The target is 2-iminobutanoate/2-iminopropanoate deaminase.

Target sequence: MNKHNKKTPVKTALFASKAPLEWAIVNNGTLYTAQIPIDDTGVVVAGGIEAQTRQTFNNLVHTLECAGESLDSVLQVLIYVTDREYLKTVNEVYAEYFSAPYPNRAAMVVAGLAREEILVEFVVYASATNAMIDSAAP

Starting nanobody, numbered sequentially along the chain: EVQLVESGGGLVQAGGSLRLSCAASGFDDPFVVYGWYRQAPGKQRVVVASIFDDDSPIYPDSVKGRFTISRDNAKNTVYLQMNSLKPEDTAVYYCAKYDIKKSKDRHWGQGTQVTVSS

Modelled complex:
Amino acid sequence: MNKHNKKTPVKTALFASKAPLEWAIVNNGTLYTAQIPIDDTGVVVAGGIEAQTRQTFNNLVHTLECAGESLDSVLQVLIYVTDREYLKTVNEVYAEYFSAPYPNRAAMVVAGLAREEILVEFVVYASATNAMIDSAAP
Amino acid sequence: EVQLVESGGGLVQAGGSLRLSCAASGFDDPFVVYGWYRQAPGKQRVVVASIFDDDSPIYPDSVKGRFTISRDNAKNTVYLQMNSLKPEDTAVYYCAKYDIKKSKDRHWGQGTQVTVSS
């Protein structure tokens, strides 16, 4: 009778979406998130695929940190780009952020993403077995 | 050894300003994120600003437009400029640091009290 199958939102500082979504959810030791290359005003960053990939990673790092996790907690990354030619740049930036052992990964070329200016989106699954940020600090 | 020391807290009237400072060692590390966090009495510690090594910042809506994070590599210092302060900004403010490529514990400062009177 006592089923506690709840989704727990992660509180982040990312610009609040007008769509009905949470930036991250934790359930049963797993964190679920999708990340897009928005700045702190919710605007997709200029500078093409490299700038967008870096911003998407920085938003991911921030989200993981808010849950008490880090990039070494990432289990799987699904990469969505709008042009196959973007994958080279995405891979170069990706290698700056991750080290072995790497997350599982898939990369897909899609016809479009939710906003026309978005060139890349990550869907990420991570371990979330650590506590939230320690509230007992002096 | 990483050490973080906050300063600049105090008592201020609503609408006022304070600048917090965080003196940090190891400022030359690549892919280091610094953040300012706050903890109000009886509440969880929450992020109020983050800054990446490319100086891009992230702020929650509750402080956006009022708070600005910055850093000065020459002084090994991270700042939080807080303007238009409100009583709900009353909290202990902490700075923190971590390396995004390596799984390490976060490094926290001791905290500095900010009290905003109405």

All structures and binding outcomes described here are computer predictions, not laboratory measurements.

## Variant 1

What does p.Tyr59Met/p.Ile100Phe/p.Arg106Tyr do to the starting nanobody?

It is predicted to weaken binding, so the starting design remains the current lead. In the original CDR3, Ile100 rests against target Val61 and Tyr97, and Arg106 forms a salt bridge with target Glu65; Tyr59 in CDR2 only grazes the surface. The variant cannot be placed reliably. Losing the charge at 106 is a plausible cause, but the three effects cannot be separated.

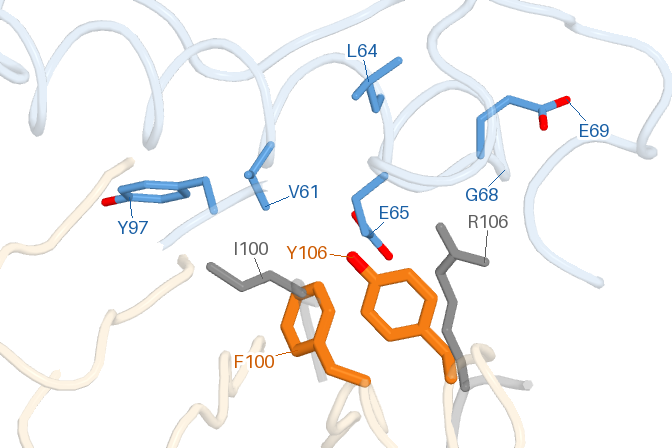
Binder p.Ile100Phe/p.Arg106Tyr is overlaid on the earlier pose near target Val61, Glu65 and Tyr97, with old side chains gray, new ones orange and target residues blue. These views use one predicted model apiece and draw its polar contacts as dashes; a bond that most other predictions lack is treated as absent in the text.

## Variant 2

How does p.Phe31Leu/p.Ile58Tyr/p.Ile100Val fare?

This is a better predicted binder and becomes the current lead. In CDR2, Ile58 touched target Ala13 and His62. Tyrosine, with its ring and hydroxyl, lies against target Leu14, Asn59 and His62 and hydrogen-bonds to Gln55, Asn59 and the helix backbone. Binder Leu31 in CDR1 adds contact with target Tyr97, and Val100 with target Leu71. Together these gains may outweigh the framework contacts that disappear.

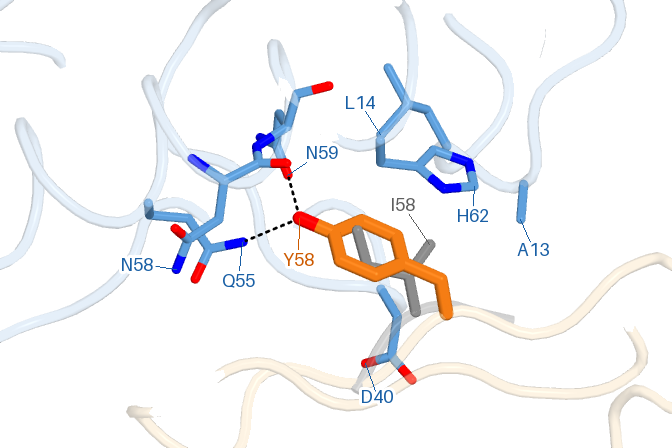
Binder p.Ile58Tyr is shown among target Leu14, Gln55, Asn59 and His62.

## Variant 3

What follows from p.Pro30Arg/p.Lys104Arg?

The pair is predicted to strengthen binding greatly, and both are kept. In CDR3, Lys104 only brushed target Ser70. Arginine's broad guanidinium group can engage several partners, and here it forms salt bridges with target Glu69 and Asp72 and hydrogen bonds with Ser70 and Ser73. Binder Arg30 scarcely reaches target Glu96, so position 104 is the likelier contributor, though neither substitution is tested alone.

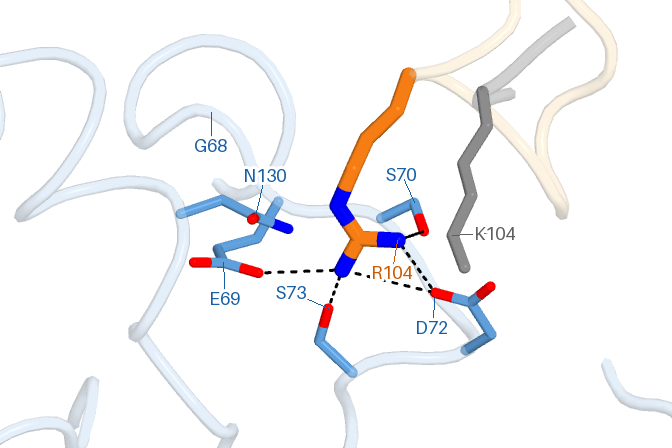
Binder p.Lys104Arg appears beside target Glu69, Ser70, Asp72 and Ser73.

## Variant 4

What is the effect of p.Lys101Thr alone?

The result is a far poorer predicted binder, which is set aside. Lys101 in CDR3 lies along target Tyr97 and hydrogen-bonds to target Ser99. With threonine, no dependable binding arrangement emerges; its short, branched, uncharged side chain probably cannot stand in for lysine's long one.

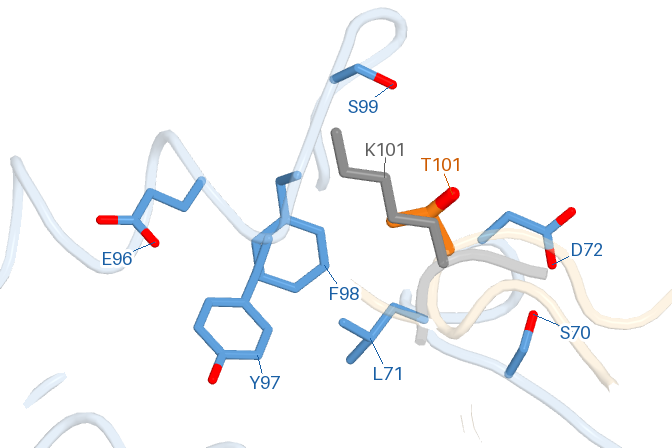
Target Glu96, Tyr97 and Ser99 are drawn around binder p.Lys101Thr.

## Variant 5

How does p.Pro57Asn/p.Ser103His compare with the current lead?

It is a poorer predicted binder and is dropped. In CDR3, His103 makes new hydrogen bonds to target Ser70 and Asp72, but its neighbor Arg104 loses its salt bridge to target Glu69 and its bond to Ser73. Binder position 57 also eases away from target Asp40. Histidine may be competing for a patch that arginine already serves.

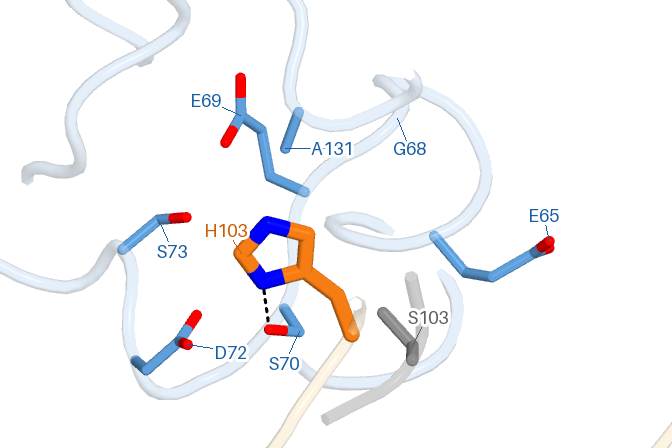
Binder p.Ser103His sits near target Glu69, Ser70 and Asp72.

## Variant 6

What happens with p.Val100Thr/p.Ser103Lys/p.Arg106Leu, all in CDR3?

These substitutions are predicted to weaken binding sharply, and the current lead stands. The modelled placement is too uncertain to give new contacts. Threonine adds polarity where valine met target Val61 and Tyr97, lysine replaces a small serine bonded to the backbone of target Glu69, and leucine cannot form the salt bridge with target Glu65. Any of these could contribute.

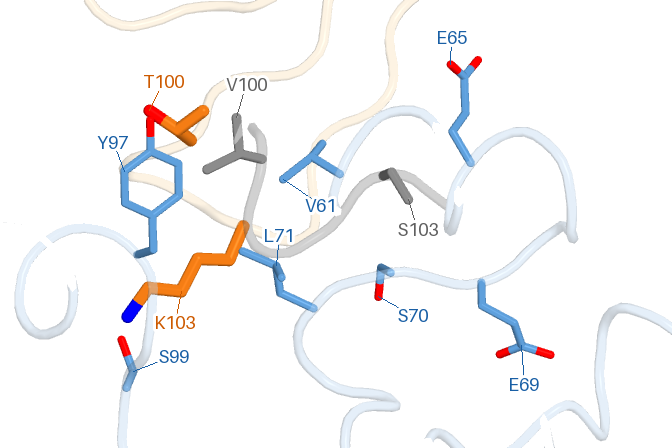
Binder p.Val100Thr/p.Ser103Lys is superimposed on the earlier pose beside target Val61, Glu69, Ser70 and Tyr97.

## Variant 7

Where does p.Ser56Asn/p.Tyr98Phe/p.Lys101Gly leave the design?

It becomes a much poorer predicted binder, so none of these is kept. In the current lead, Ser56, Tyr98 and Lys101 hydrogen-bond to target Gln55, Glu65 and Ser99, respectively. The variant has no trustworthy pose. Removing the side chain at 101 is a natural suspect after variant 4, although losing the hydroxyl at 98 may also matter.

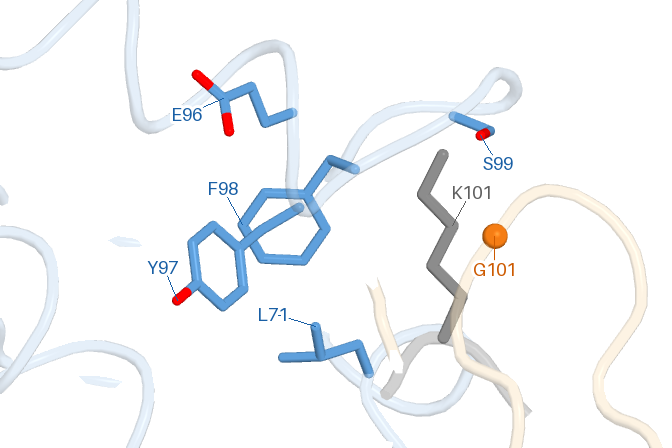
Binder p.Lys101Gly is placed on the earlier pose near target Tyr97 and Ser99.

## Variant 8

What does the single substitution p.Arg104Trp do?

It is predicted to weaken binding severely and is discarded. No convincing complex is obtained. Tryptophan is large but neutral, so it cannot reproduce arginine's salt bridges to target Glu69 and Asp72. Since lysine hardly engaged this patch, both charge and the shape of the guanidinium group seem to count.

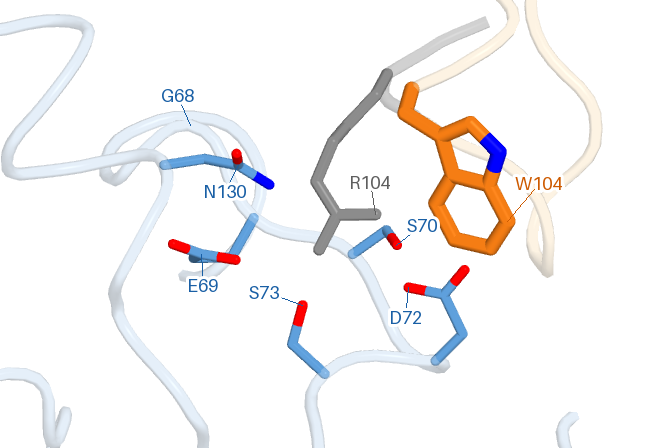
Binder p.Arg104Trp is overlaid on the earlier pose among target Glu69, Ser70, Asp72 and Ser73.

## Variant 9

Does p.Arg106Lys make a difference?

Yes, it gives a better predicted binder, which takes over as the current lead. At this CDR3 position, lysine touches target Glu65 and forms a salt bridge with it, just as arginine did. The positive charge still complements the acidic side chain, but the contacts do not explain the improvement.

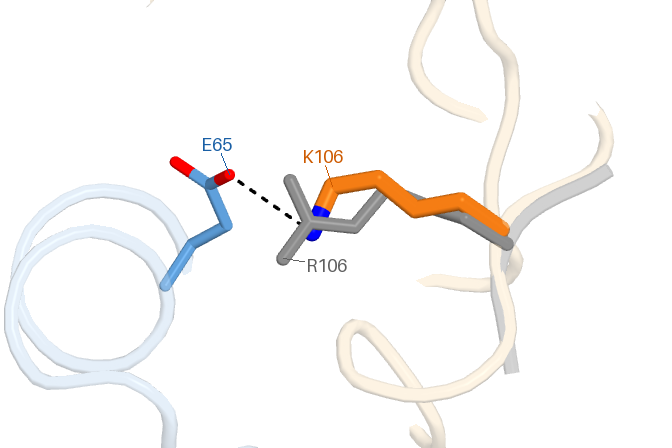
Binder p.Arg106Lys is shown with target Glu65.

## Variant 10

What comes of p.Asp54Asn/p.Pro57Thr in CDR2?

The pair is predicted to strengthen binding and is carried forward. Binder Asp54 hydrogen-bonded to target Asn58, whereas asparagine bonds to both Asn58 and Gln55. An amide can donate as well as accept hydrogen bonds, which may suit these two target amides. Meanwhile, binder Tyr58 gives up its bond to Gln55, and Thr57 only skims target Asp40. Neither substitution's share is known.

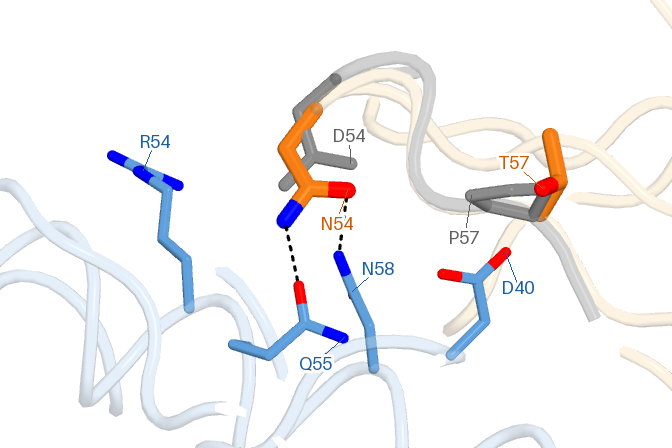
Binder p.Asp54Asn/p.Pro57Thr appears with target Asp40, Gln55 and Asn58.

## Variant 11

How does the design respond to p.Phe52Tyr/p.Tyr58Leu?

Predicted binding is about the same, and the current lead is retained. In CDR2, Tyr52 gains a hydrogen bond to target His62 but leaves Val61. Binder Leu58 lacks tyrosine's hydrogen bonds, yet nestles against target Ala13, Leu14, Asp40 and His62. The gains and losses may roughly cancel.

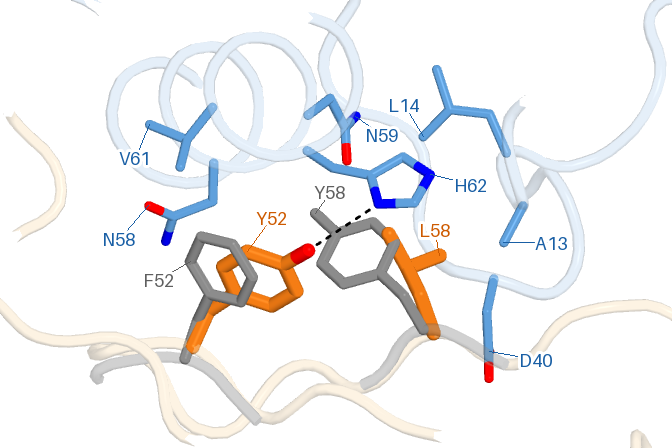
Target Ala13, Leu14, Val61 and His62 are drawn beside binder p.Phe52Tyr/p.Tyr58Leu.

## Variant 12

What about p.Thr57Gln/p.Tyr98Arg/p.Lys101Val?

This combination is a poorer predicted binder and goes no further. Binder Arg98 replaces tyrosine's packing against target Glu65 with a salt bridge, Val101 still touches target Tyr97, and Gln57 stays peripheral. Elsewhere, binder Phe52 loses contact with target His62, and Ser103 with target Glu65. These losses, or the shorter side chain at 101, may outweigh the added charge pair.

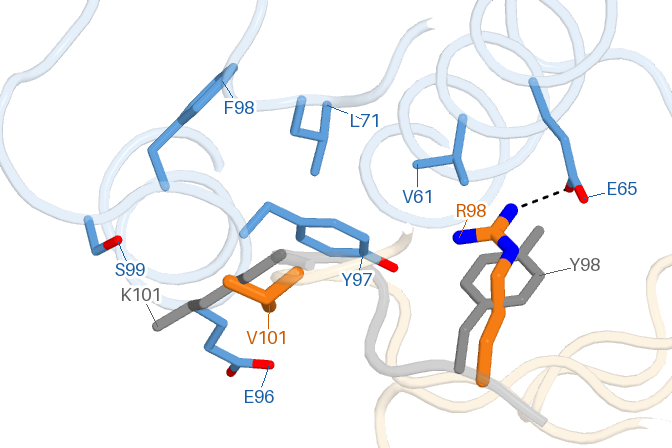
Binder p.Tyr98Arg/p.Lys101Val is shown near target Glu65 and Tyr97.

## Variant 13

Does p.Leu31Ile/p.Tyr58Ile shift the prediction?

Predicted binding is essentially unchanged, so neither is adopted. Binder Ile31 meets target Glu96 and Tyr97 as leucine did. Ile58 trades tyrosine's hydrogen bonds for contact with target Ala13. Elsewhere, binder Asp53 gains a salt bridge to target Arg54 while binder Arg104 loses one to target Asp72, so compensation is possible.

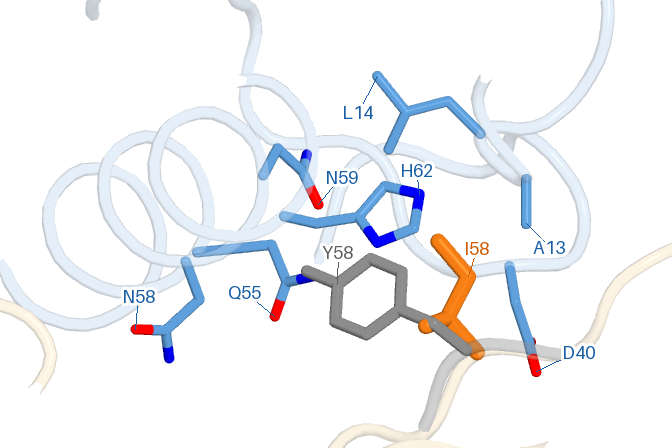
Binder p.Tyr58Ile sits among target Ala13, Leu14, Asn59 and His62.

## Variant 14

What results from p.Tyr59Phe/p.Val100Tyr?

The two are predicted to weaken binding and are left behind. Binder Phe59 remains marginal, and Tyr100 meets target Val61 and Tyr97 as valine did. Binder Asn54 and Arg104 lose hydrogen bonds to target Gln55 and Ser70, respectively, though binder Tyr58 regains its bond to Gln55. A bulky ring at 100 may nudge the loops out of place, which would also fit variant 1.

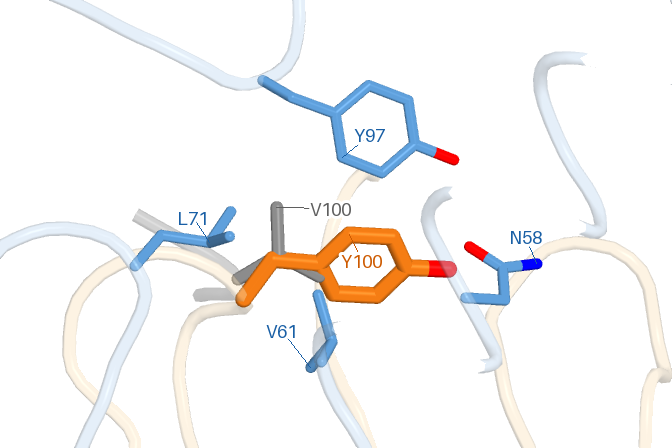
Binder p.Val100Tyr appears with target Val61, Leu71 and Tyr97.

## Variant 15

How does p.Tyr58Phe/p.Lys101Arg turn out?

It is a comparable predicted binder, and the current lead stays. Binder Phe58 keeps the ring's contacts with target Leu14, Asn59 and His62 without the hydrogen bonds, while Arg101 still lies against target Tyr97. This suggests that the hydroxyl at 58 is dispensable and that another long, basic residue can serve at 101.

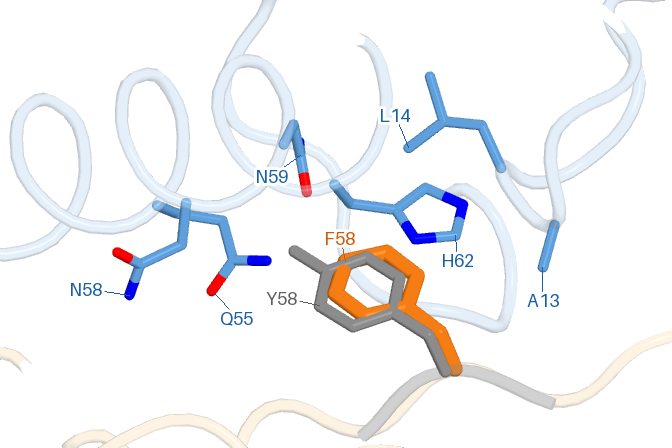
Target Leu14, Asn59 and His62 are drawn around binder p.Tyr58Phe.

## Variant 16

What does p.Asn54His/p.Lys106Trp bring?

A far poorer predicted binder results, and it is rejected. Binder His54 leans on target Arg54 instead of hydrogen-bonding to Gln55 and Asn58. Trp106 touches target Glu65 and Pro138 but offers no charge, and binder Arg104 loses its salt bridge to target Glu69. The new packing appears to be a poor exchange for these polar interactions.

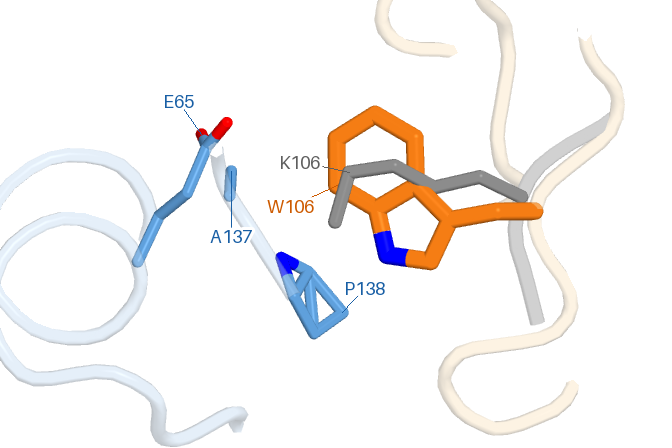
Binder p.Lys106Trp is shown beside target Glu65, Ala137 and Pro138.

## Variant 17

What is the outcome of p.Leu31Phe/p.Asp53Gly/p.Tyr58Phe?

The set is predicted to weaken binding, leaving the current lead in place. Binder Phe31 keeps target Glu96 but loses Tyr97, and Gly53 gives up a faint contact with target Asn58. Phe58 makes the same contacts as in variant 15, so suspicion falls on the ring at 31 or on glycine loosening CDR2.

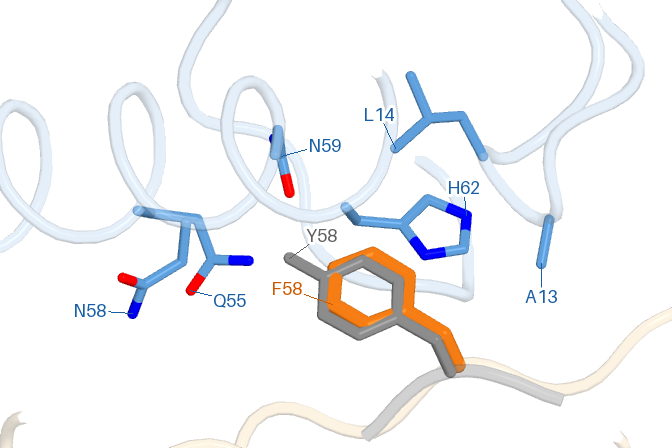
Binder p.Tyr58Phe sits near target Ala13, Leu14, Asn59 and His62.

## Variant 18

How does p.Phe52Leu/p.Tyr58Phe/p.Lys101Arg perform?

It is a poorer predicted binder and is not retained. It differs from variant 15 only at position 52, which points to the leucine. Leu52 still touches target Asn58 and Val61 but no longer His62, suggesting that an aromatic ring covers this helix better. CDR3 contacts also shift: Arg101 gains hydrogen bonds to the target backbone, while Val100 moves from target Tyr97 to Leu71.

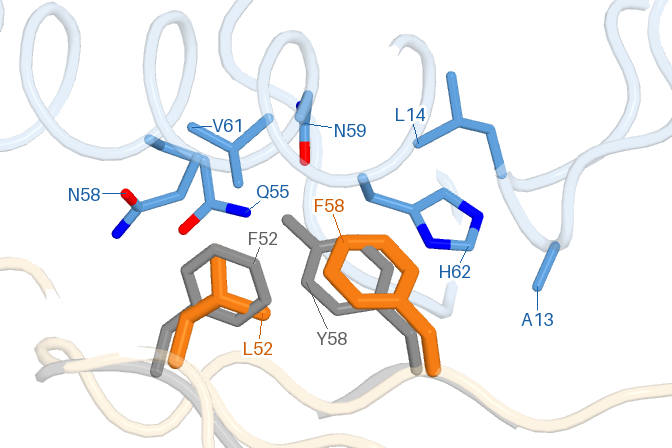
Binder p.Phe52Leu/p.Tyr58Phe appears with target Leu14, Asn58, Val61 and His62.

## What the target favors

The best design is variant 10: EVQLVESGGGLVQAGGSLRLSCAASGFDDRLVVYGWYRQAPGKQRVVVASIFDNDSTYYPDSVKGRFTISRDNAKNTVYLQMNSLKPEDTAVYYCAKYDVKKSRDKHWGQGTQVTVSS

It carries p.Pro30Arg/p.Phe31Leu/p.Asp54Asn/p.Pro57Thr/p.Ile58Tyr/p.Ile100Val/p.Lys104Arg/p.Arg106Lys and is a far better predicted binder than the starting nanobody, with a confidently modelled interface.

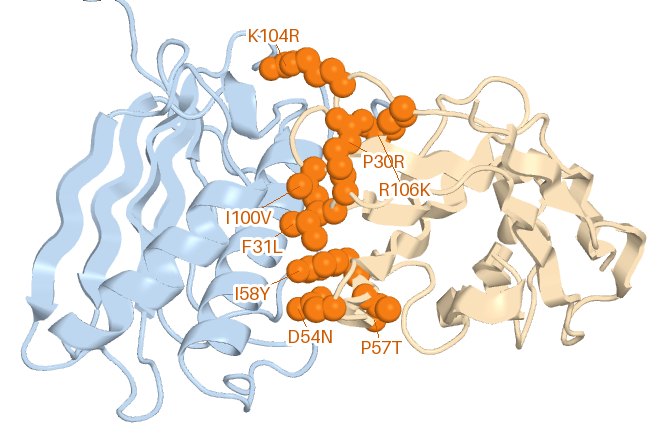
The whole final complex shows the target in pale blue and the binder in pale orange, with side chains that differ from the start as orange spheres.

The predictions favor a positively charged CDR3 facing the target's acidic residues: arginine at binder position 104 for target Glu69 and Asp72, and lysine at 106 for target Glu65. They also favor a long, basic side chain at 101 beside target Tyr97. Less directly, they support compact nonpolar residues nearby, with valine at 100 against target Val61 and Tyr97 and leucine or isoleucine at 31.

In CDR2, the preferred pattern is an aromatic ring at 52 against target His62, with small polar residues at 54 and 56 bonding to the helix that carries target Gln55 and Asn58. Binder position 58 looks permissive, since tyrosine, phenylalanine, leucine and isoleucine all appear in comparable designs.

The clearest things to avoid are tryptophan at 104, threonine at 101 and leucine at 52. Combined substitutions also argue against a neutral residue at 106, a ring at 100 or a large side chain at 103. On this target, a new contact seems to be worth little in predicted binding when it costs one of the salt bridges to Glu65 or Glu69.